The target is a nuclear transport factor 2 family protein from Pseudomonas thermotolerans.

Target sequence: MSPMQLISETLKRLGRLHALALEEFGAAFAADYRQCVDGVELDRAGFLRHLEALRAATRYLEVRILAAASEGGQVFTHHLVEVEKTDGHRARVEVLARFQVADGLIRRCDELTRLLAGSAADRDLGSRC

Starting minibinder, 75 residues: GLSLREFERLMYRQLRGADRLFRALLRQLRRMTRRGDRGARRIFRAARRHQPHYREFRRDFDRMMRRLLRRERRR

Predicted starting complex, target first:
């Protein structure tokens, strides 16, 4: 599986967060995985806890890949994350991401996010644990 | 928690890190765009549109921190 294919499939699975087996999903990430979202860093366990928190706070999550490109083991994406929170309010986040892939595993993801719709309380949706 | 100065140092370290990442992304995507990668071009254009919003956030944060530090100076 190419780095591009791995990231595309990973983001599609993330869009199915409410049906996702997080232990199995976590196997796609290196044990020393680091994620940086707007300067906030998470390790692999922190990232998985973030996904648990996001699943608990939302009824629905959708990921739309708008553009992707790869160079070597790096994959760049421009994607949207749309959520409906448990109270029925919606938020939409624009994401610019760079993934680093090695040995068939995701080793790092660096994200810059911009809240397009929602309240100020939604600014940490991408890093909330 | 953190004192105001500790919070300031942490937040500026994170903002500098995000700024370095943003510049690295633009440089790499520009190079890929020049080689004809259409996906990279779309991402590069989106990143260019993101840049003014990031700069505005940074300026607003700077103003907020200056105001807060002036108030605490009398402690």
């Amino acid at each position: 599986m190419s780095p591009m294919q791995l990231i595309s499939e990973t983001l599609k699975r993330l869009g199915r967060l409410h049906a996702l087996a997080l232990e199995e999903f976590g196997a796609a990430f290196a044990a020393d995985y680091r994620q940086c979202v707007d300067g906030v860093e998470l390790d692999r366990a922190g990232f998985l806890r973030h996904l648990e928190a996001l699943r608990a706070a939302t009824r629905y999550l959708e990921v739309r890949i708008l553009a992707a490109a790869s160079e070597g083991g790096q994959v760049f994406t421009h994607h949207l994350v749309e959520v409906e929170k448990t109270d029925g309010h919606r938020a939409r986040v624009e994401v610019l991401a760079r993934f680093q892939v090695a040995d068939g595993l995701i080793r790092r993801c660096d994200e810059l996010t911009r809240l397009l719709a929602g309240s100020a309380a939604d600014r940490d949706l991408g890093s909330r644990c | 928690g953190l004192s105001l100065r500790e919070f300031e140092r942490l937040m500026y370290r994170q903002l500098r890190g995000a700024d370095r990442l943003f510049r690295a992304l633009l440089r790499q995507l520009r190079r890929m765009t020049r080689r004809g990668d259409r996906g990279a071009r779309r991402i590069f254009r989106a990143a260019r549109r993101h840049q003014p919003h990031y700069r505005e956030f940074r300026r607003d944060f700077d103003r907020m921190m200056r105001r807060l530090l002036r108030r605490e100076r009398r402690r």

Every structure and binding effect described here is a computed prediction, and none has been measured.

## Trial 1: R31F

R31F swaps a charged arginine on the binder's first helix for an aromatic ring. The starting design has no reliable placement on the target, so R31 has no known partners. As a result of R31F, predicted affinity decreases. The variant cannot be placed reliably either, leaving no contacts to explain the drop, and the starting design stays.

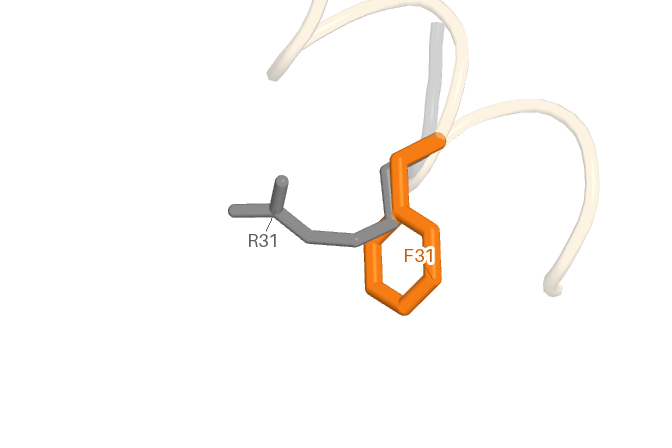
R31F, with the old binder laid onto the new pose, the old side chain gray and the new one orange; target residues, blue in close-ups, are too distant to appear here. In every panel, a dashed line is a polar contact in that particular model; a bond that most other predictions lack is treated as absent in the text.

## Trial 2: A18Y, Q28K, D37L, A47M

A18Y and Q28K alter the first helix, D37L the loop and A47M the second helix, all at positions without established contacts. With these substitutions, predicted binding suffers relative to the starting design. The binder still has no well-defined position on the target, so the cause is unclear, and none is kept.

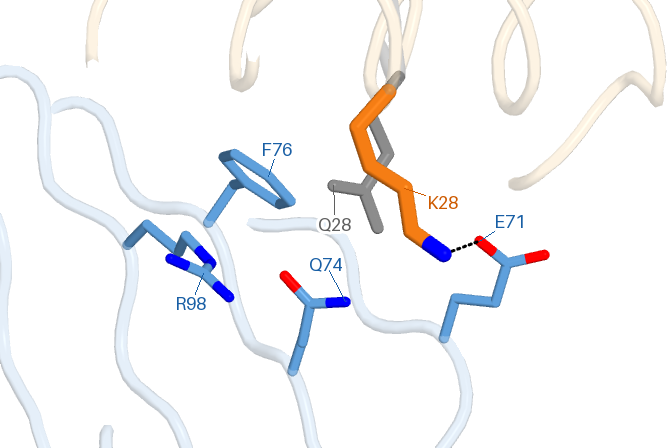
Q28K, with target residues E71, Q74, F76 and R98.

## Trial 3: G17I, H50M

G17I and H50M put a hydrophobic side chain on each helix, replacing residues whose partners are unknown. Set against the best design so far, the pair is predicted to underperform it. No dependable binding arrangement emerges to say why, and the starting design stands.

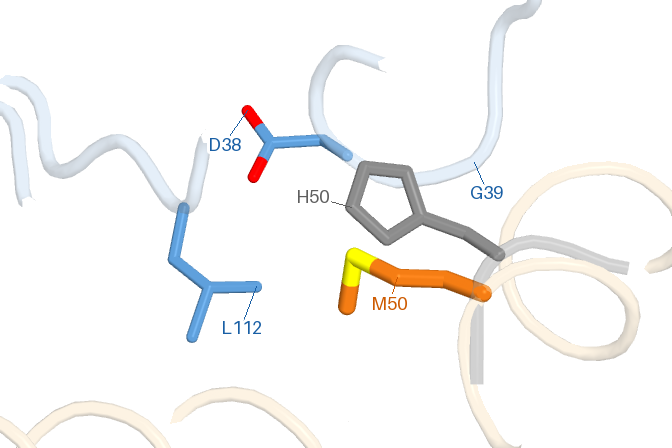
H50M, with the old binder laid onto the new pose, near target residues D38, G39 and L112.

## Trial 4: Q14N, F22Y, A24E, E56Q

Here Q14N, F22Y and A24E on the first helix are examined with E56Q on the second, again with no earlier contacts to go on. Predicted binding is greatly enhanced, and all four are carried forward.

The binder now takes a defined position. Its N14 rests against target G39, its Y22 meets target L112, and its E24 forms a salt bridge with target R98, while Q56 has no consistent partner. The new charge pair may help fix the helix against the target's strands, but no single substitution can be given the credit.

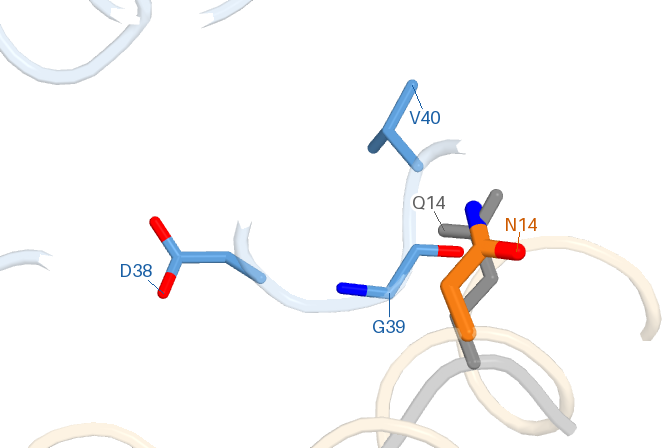
Q14N, with target residues D38, G39 and V40.

## Trial 5: R42T

R42, on the binder's second helix, hydrogen bonds to the backbone of target L66 and lies against target A67. As a result of R42T, predicted affinity decreases sharply, and arginine stays.

T42 still touches A67 but loses the hydrogen bond. Threonine is probably too short to reach that backbone, and its branched side chain is also less suited to a helix.

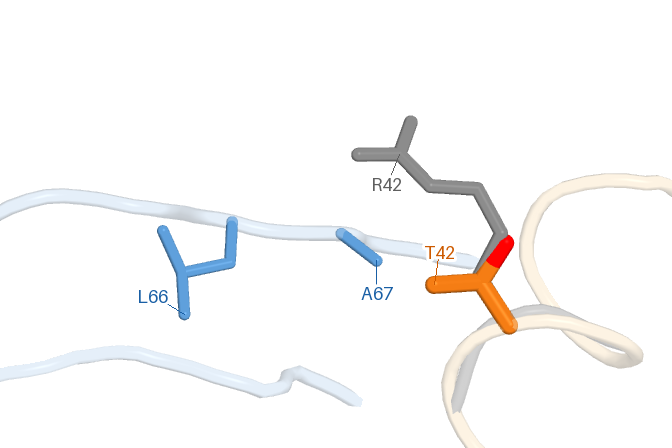
R42T, with target residues L66 and A67.

## Trial 6: A46N

A46N puts a larger, polar side chain where the second helix's A46 sits against target H78. With this substitution, modelled binding suffers badly, and alanine is retained.

The binder no longer settles into a reliable position. A likely reading is that the helix passes too close to the target here to accommodate an amide that needs both room and hydrogen bond partners.

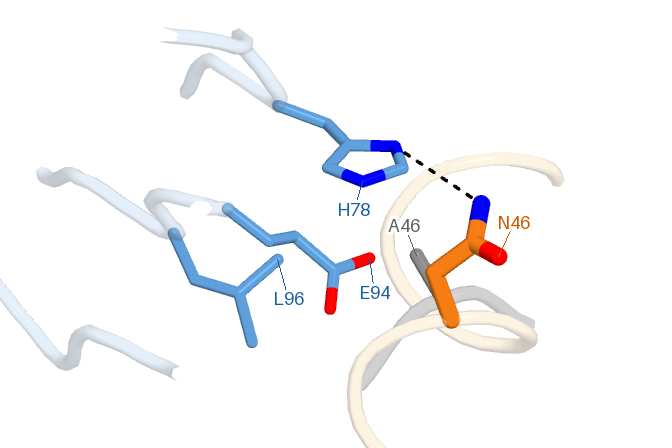
A46N, with target residues H78, E94 and L96.

## Trial 7: Y22L, I43K, A46L, F57M

Y22L replaces the first-helix ring touching target L112. On the second helix, I43K changes a residue nestled among target A67, A68, F76, T77 and H78, A46L enlarges another neighbour of H78, and F57M replaces a ring that grazes target R123. This set is predicted to fall far short of the best design so far and is dropped.

The binding arrangement becomes uncertain. Burying a charge at binder position 43 and crowding position 46 are plausible causes, though neither is tested alone.

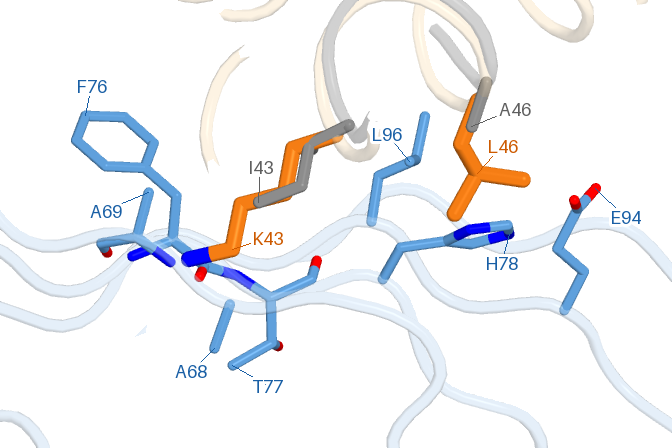
I43K and A46L, laid onto the earlier design's pose, with target residues including A68, F76, T77, H78 and L96.

## Trial 8: F57Y

Here F57Y is examined, adding a hydroxyl to the second-helix ring that brushes target R123. Predicted binding is enhanced, and the substitution joins the best design so far.

Y57 makes no persistent target contact in this model, so the contacts do not explain the gain. A more polar ring may simply suit a partly exposed position.

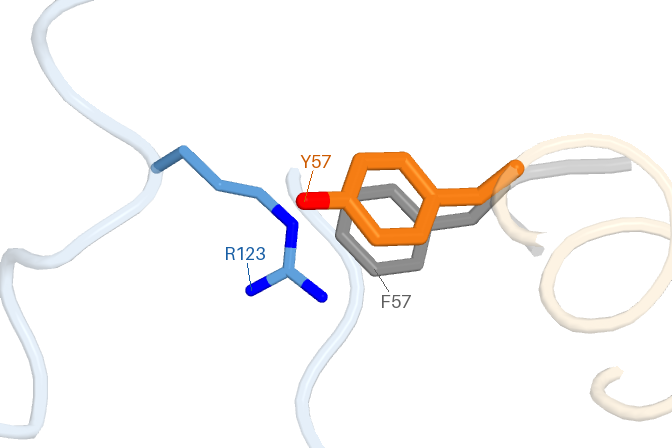
F57Y, with target residue R123.

## Trial 9: L21Y, L25I, Q28F, R31Y

These substitutions run along the binder's first helix. L21 lies against target D110, E111 and L112, and L25 against target F76 and R98. Q28 hydrogen bonds to target Q74 and R98 and touches F76, while R31 forms a salt bridge with target E71. As a result of L21Y, L25I, Q28F and R31Y, computed affinity decreases steeply, and the set is discarded.

The variant has no trustworthy placement. Trading polar partners for bulky rings probably costs both bonding and fit.

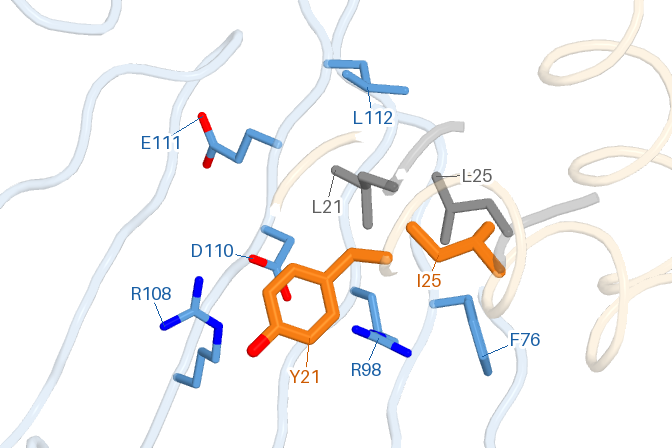
L21Y and L25I, with target residues F76, R98, R108, D110, E111 and L112.

## Trial 10: N14Q, E24A

N14Q and E24A restore two starting residues on the first helix, where N14 touches target G39 and E24 pairs with target R98. With this reversal, predicted binding suffers heavily, so N14 and E24 stay.

The binder loses its defined position, suggesting that at least one of them matters to the gain in trial 4. The salt bridge is an appealing explanation, but the longer amide at position 14 could also fit poorly.

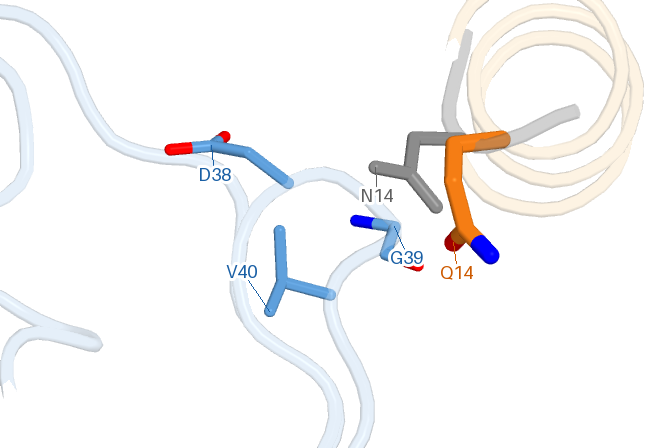
N14Q, laid onto the earlier design's pose, with target residues D38, G39 and V40.

## Trial 11: L21I, R35H, R42V, A47F

On the first helix, L21I reshapes the contact with target D110, E111 and L112, and R35H replaces a salt bridge partner of target E71. On the second, R42V replaces the arginine reaching target L66 and A67, and A47F enlarges a residue just within reach of target L96. Against the best design so far, the set is predicted to underperform by a wide margin and is not kept.

I21 touches target C36, D110 and L112, F47 meets L96 and L112, and V42 retains A67. However, position 35's salt bridge and position 42's hydrogen bond vanish, while binder I43 loses target H78 and binder H50 loses L112. The added hydrophobic contact apparently cannot cover those losses.

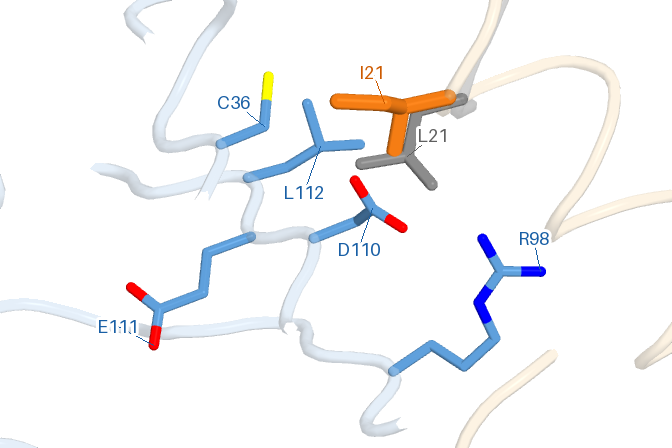
L21I, with target residues C36, R98, D110, E111 and L112.

## Trial 12: H53W

Here H53W is examined, replacing a second-helix histidine that leans on target R114 and hydrogen bonds to it. Predicted binding is essentially unaffected, and histidine stays.

W53 still lies against R114, without the hydrogen bond. Binder H50 gains a hydrogen bond to target E94 but leaves target L112 and T113, and binder Y57 meets target R123. These gains and losses may roughly cancel.

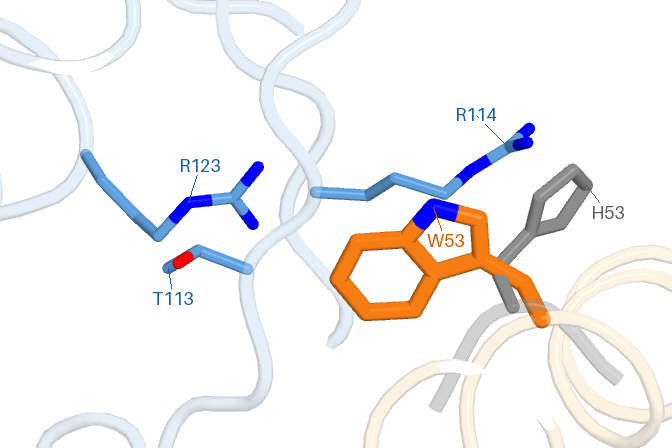
H53W, with target residues T113, R114 and R123.

## Trial 13: H50M, E72Q

On the binder's second helix, H50 touches target L96, L112, T113 and R114, while E72 has no lasting partner. As a result of H50M and E72Q, predicted affinity increases, and both are carried forward.

M50 fits against target E94, L96 and R114, and Q72 remains without a partner. Flexible, nonpolar methionine may suit the surface around L96, though removing a negative charge could also contribute. H50M was part of a losing pair in trial 3, so its value may depend on the surrounding sequence.

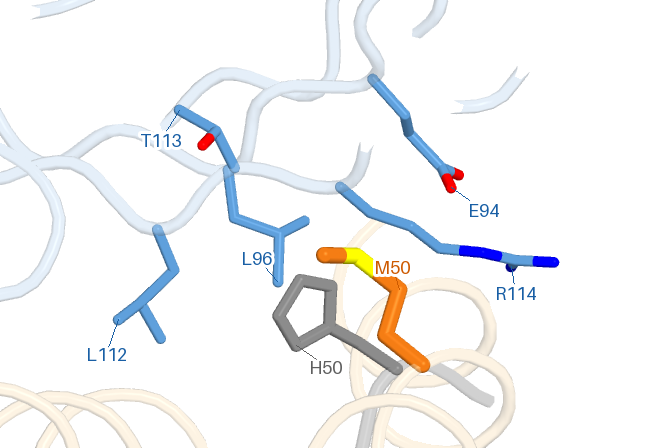
H50M, with target residues E94, L96, L112, T113 and R114.

## Trial 14: F7Y, G17I, A18S, R49I

F7Y and G17I change first-helix residues with no regular target contact, and A18S changes one resting on target D38. R49I replaces a second-helix arginine that skims target H78 and R114. With these substitutions, predicted binding improves, and all four are kept.

I17 now meets target G39. S18 only brushes target D38, G39 and L112, I49 grazes R114, and Y7 has no steady partner. Binder M50 also gains target T113, while binder L21 loses target E111. Replacing glycine may both steady the helix and add contact surface, but its contribution is not isolated.

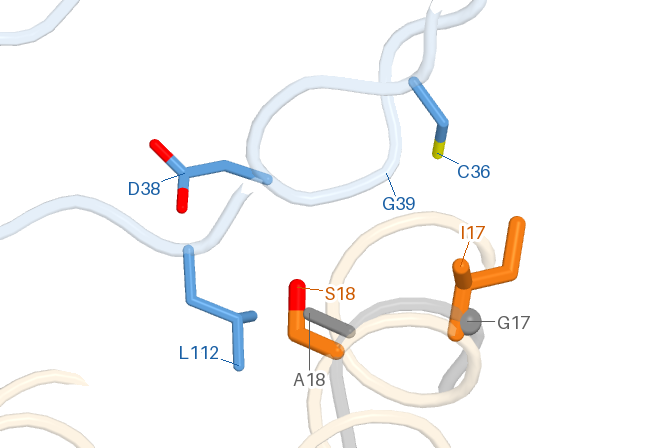
A18S and G17I, with target residues C36, D38, G39 and L112.

## Trial 15: N14R, R35E, I43A, M50Q

On the first helix, N14R enlarges a neighbour of target G39, and R35E reverses a charge paired with target E71. On the second, I43A trims the side chain spanning target A67, A68 and F76 through H78, and M50Q puts an amide beside target E94, L96 and T113. The set is predicted to trail the best design so far by a long way and is rejected.

No reliable placement remains. Repulsion from E71 and the loss of hydrophobic packing are both plausible reasons.

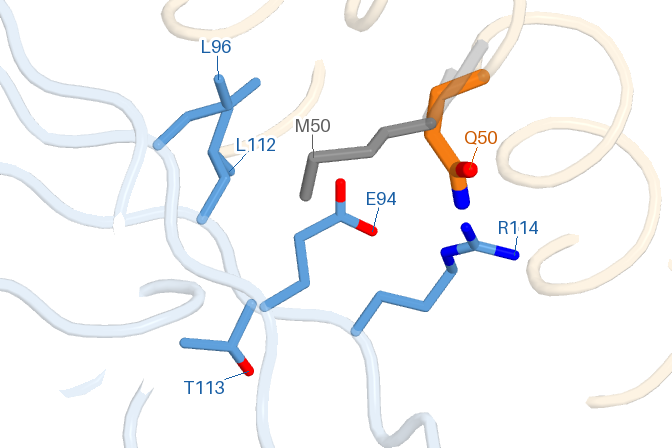
M50Q, laid onto the earlier design's pose, with target residues E94, L96, L112, T113 and R114.

## Trial 16: M32R, D37E, M50A, Y57T

Here M32R, D37E, M50A and Y57T are examined. The first helix's M32 covers target A69, S70, E71 and F76, and the loop's D37 grazes A69 and S70. On the second helix, M50 touches target E94, L96 and T113, and Y57 now rests on target R123. Predicted binding is greatly diminished, and none is carried forward.

R32 forms a salt bridge with E71 but gives up its other neighbours, A50 touches only target R114, and E37 and T57 have no stable partners. Binder S18 gains hydrogen bonds to the backbone of target D38 and G39, while binder H53 loses its bond to R114. The new polar contacts seem a poor exchange for the methionines' packing.

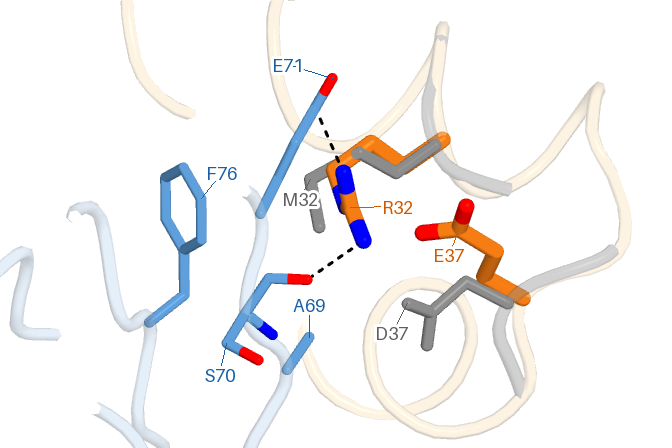
M32R and D37E, with target residues A69, S70, E71 and F76.

## Trial 17: Q28E, G39S, A40Y, M50Y

The first helix's Q28 hydrogen bonds to target Q74 and R98 and touches target F76. On the second helix, the binder's own G39 skims target A67 through A69, A40 grazes A69, and M50 meets target E94, L96 and T113. As a result of Q28E, G39S, A40Y and M50Y, predicted affinity decreases sharply, and the set is dropped.

Many contacts nevertheless form. E28 makes a salt bridge with R98, and S39 rests on A69. Hydrogen bonds reach the target backbone from binder Y40 (to S70 and E71), Y50 (to E94 and L112) and S18 (to D38 and G39). However, Q28's bond to Q74 is gone, and binder M32 loses A69, S70 and F76, the very residues Y40 now covers. The tyrosine may be displacing a better-fitting methionine, though the contacts do not fully explain so large a drop.

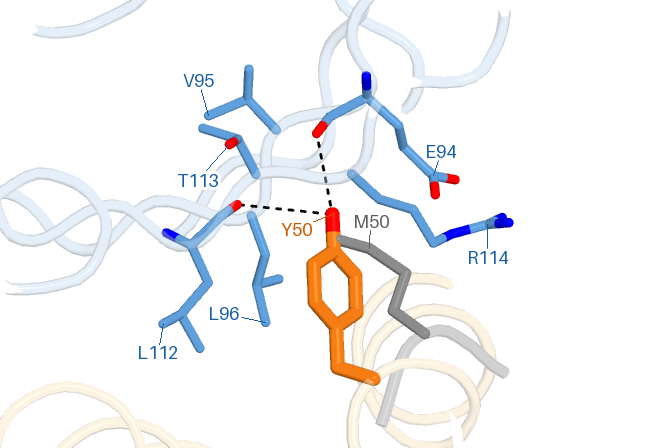
M50Y, with target residues E94, V95, L96, L112, T113 and R114.

## What this target wants

The best design overall comes from trial 14. It carries F7Y, Q14N, G17I, A18S, F22Y, A24E, R49I, H50M, E56Q, F57Y and E72Q, has a confidently modelled interface, and is predicted to bind far better than the start.

Final sequence: GLSLREYERLMYRNLRISDRLYRELLRQLRRMTRRGDRGARRIFRAARIMQPHYRQYRRDFDRMMRRLLRRQRRR

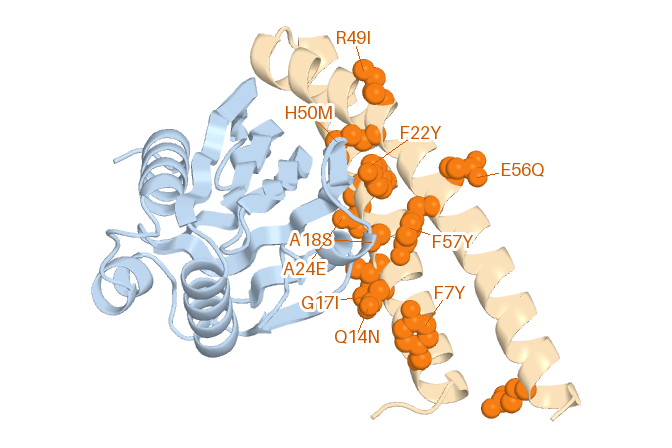
The final complex, with the target pale blue, the binder pale orange and side chains that differ from the start as orange spheres.

The predictions favor two helices laying hydrophobic side chains across the target's strands. Binder L21 and Y22 cover target L112, while binder L25, L29, M32 and I43 gather around target F76. Binder A47 and M50 meet target L96, and a small alanine at binder position 46 suits the close approach to target H78.

Around that core, they favor matched polar partners: acidic E24 for target R98, the Q28 amide for target Q74 and R98, basic R31 and R35 for target E71, and long R42 for the backbone of target L66. At the edges, binder N14 and I17 meet target G39, position 53 accepts histidine or tryptophan beside target R114, and position 57 prefers tyrosine to phenylalanine near target R123.

The clearest predicted penalties at the interface, each tested alone, come from threonine at binder position 42 and asparagine at 46. Combined substitutions also argue, less directly, against breaking the salt bridges, shrinking or charging the hydrophobic core, and crowding it with aromatic rings, even when new hydrogen bonds appear in return.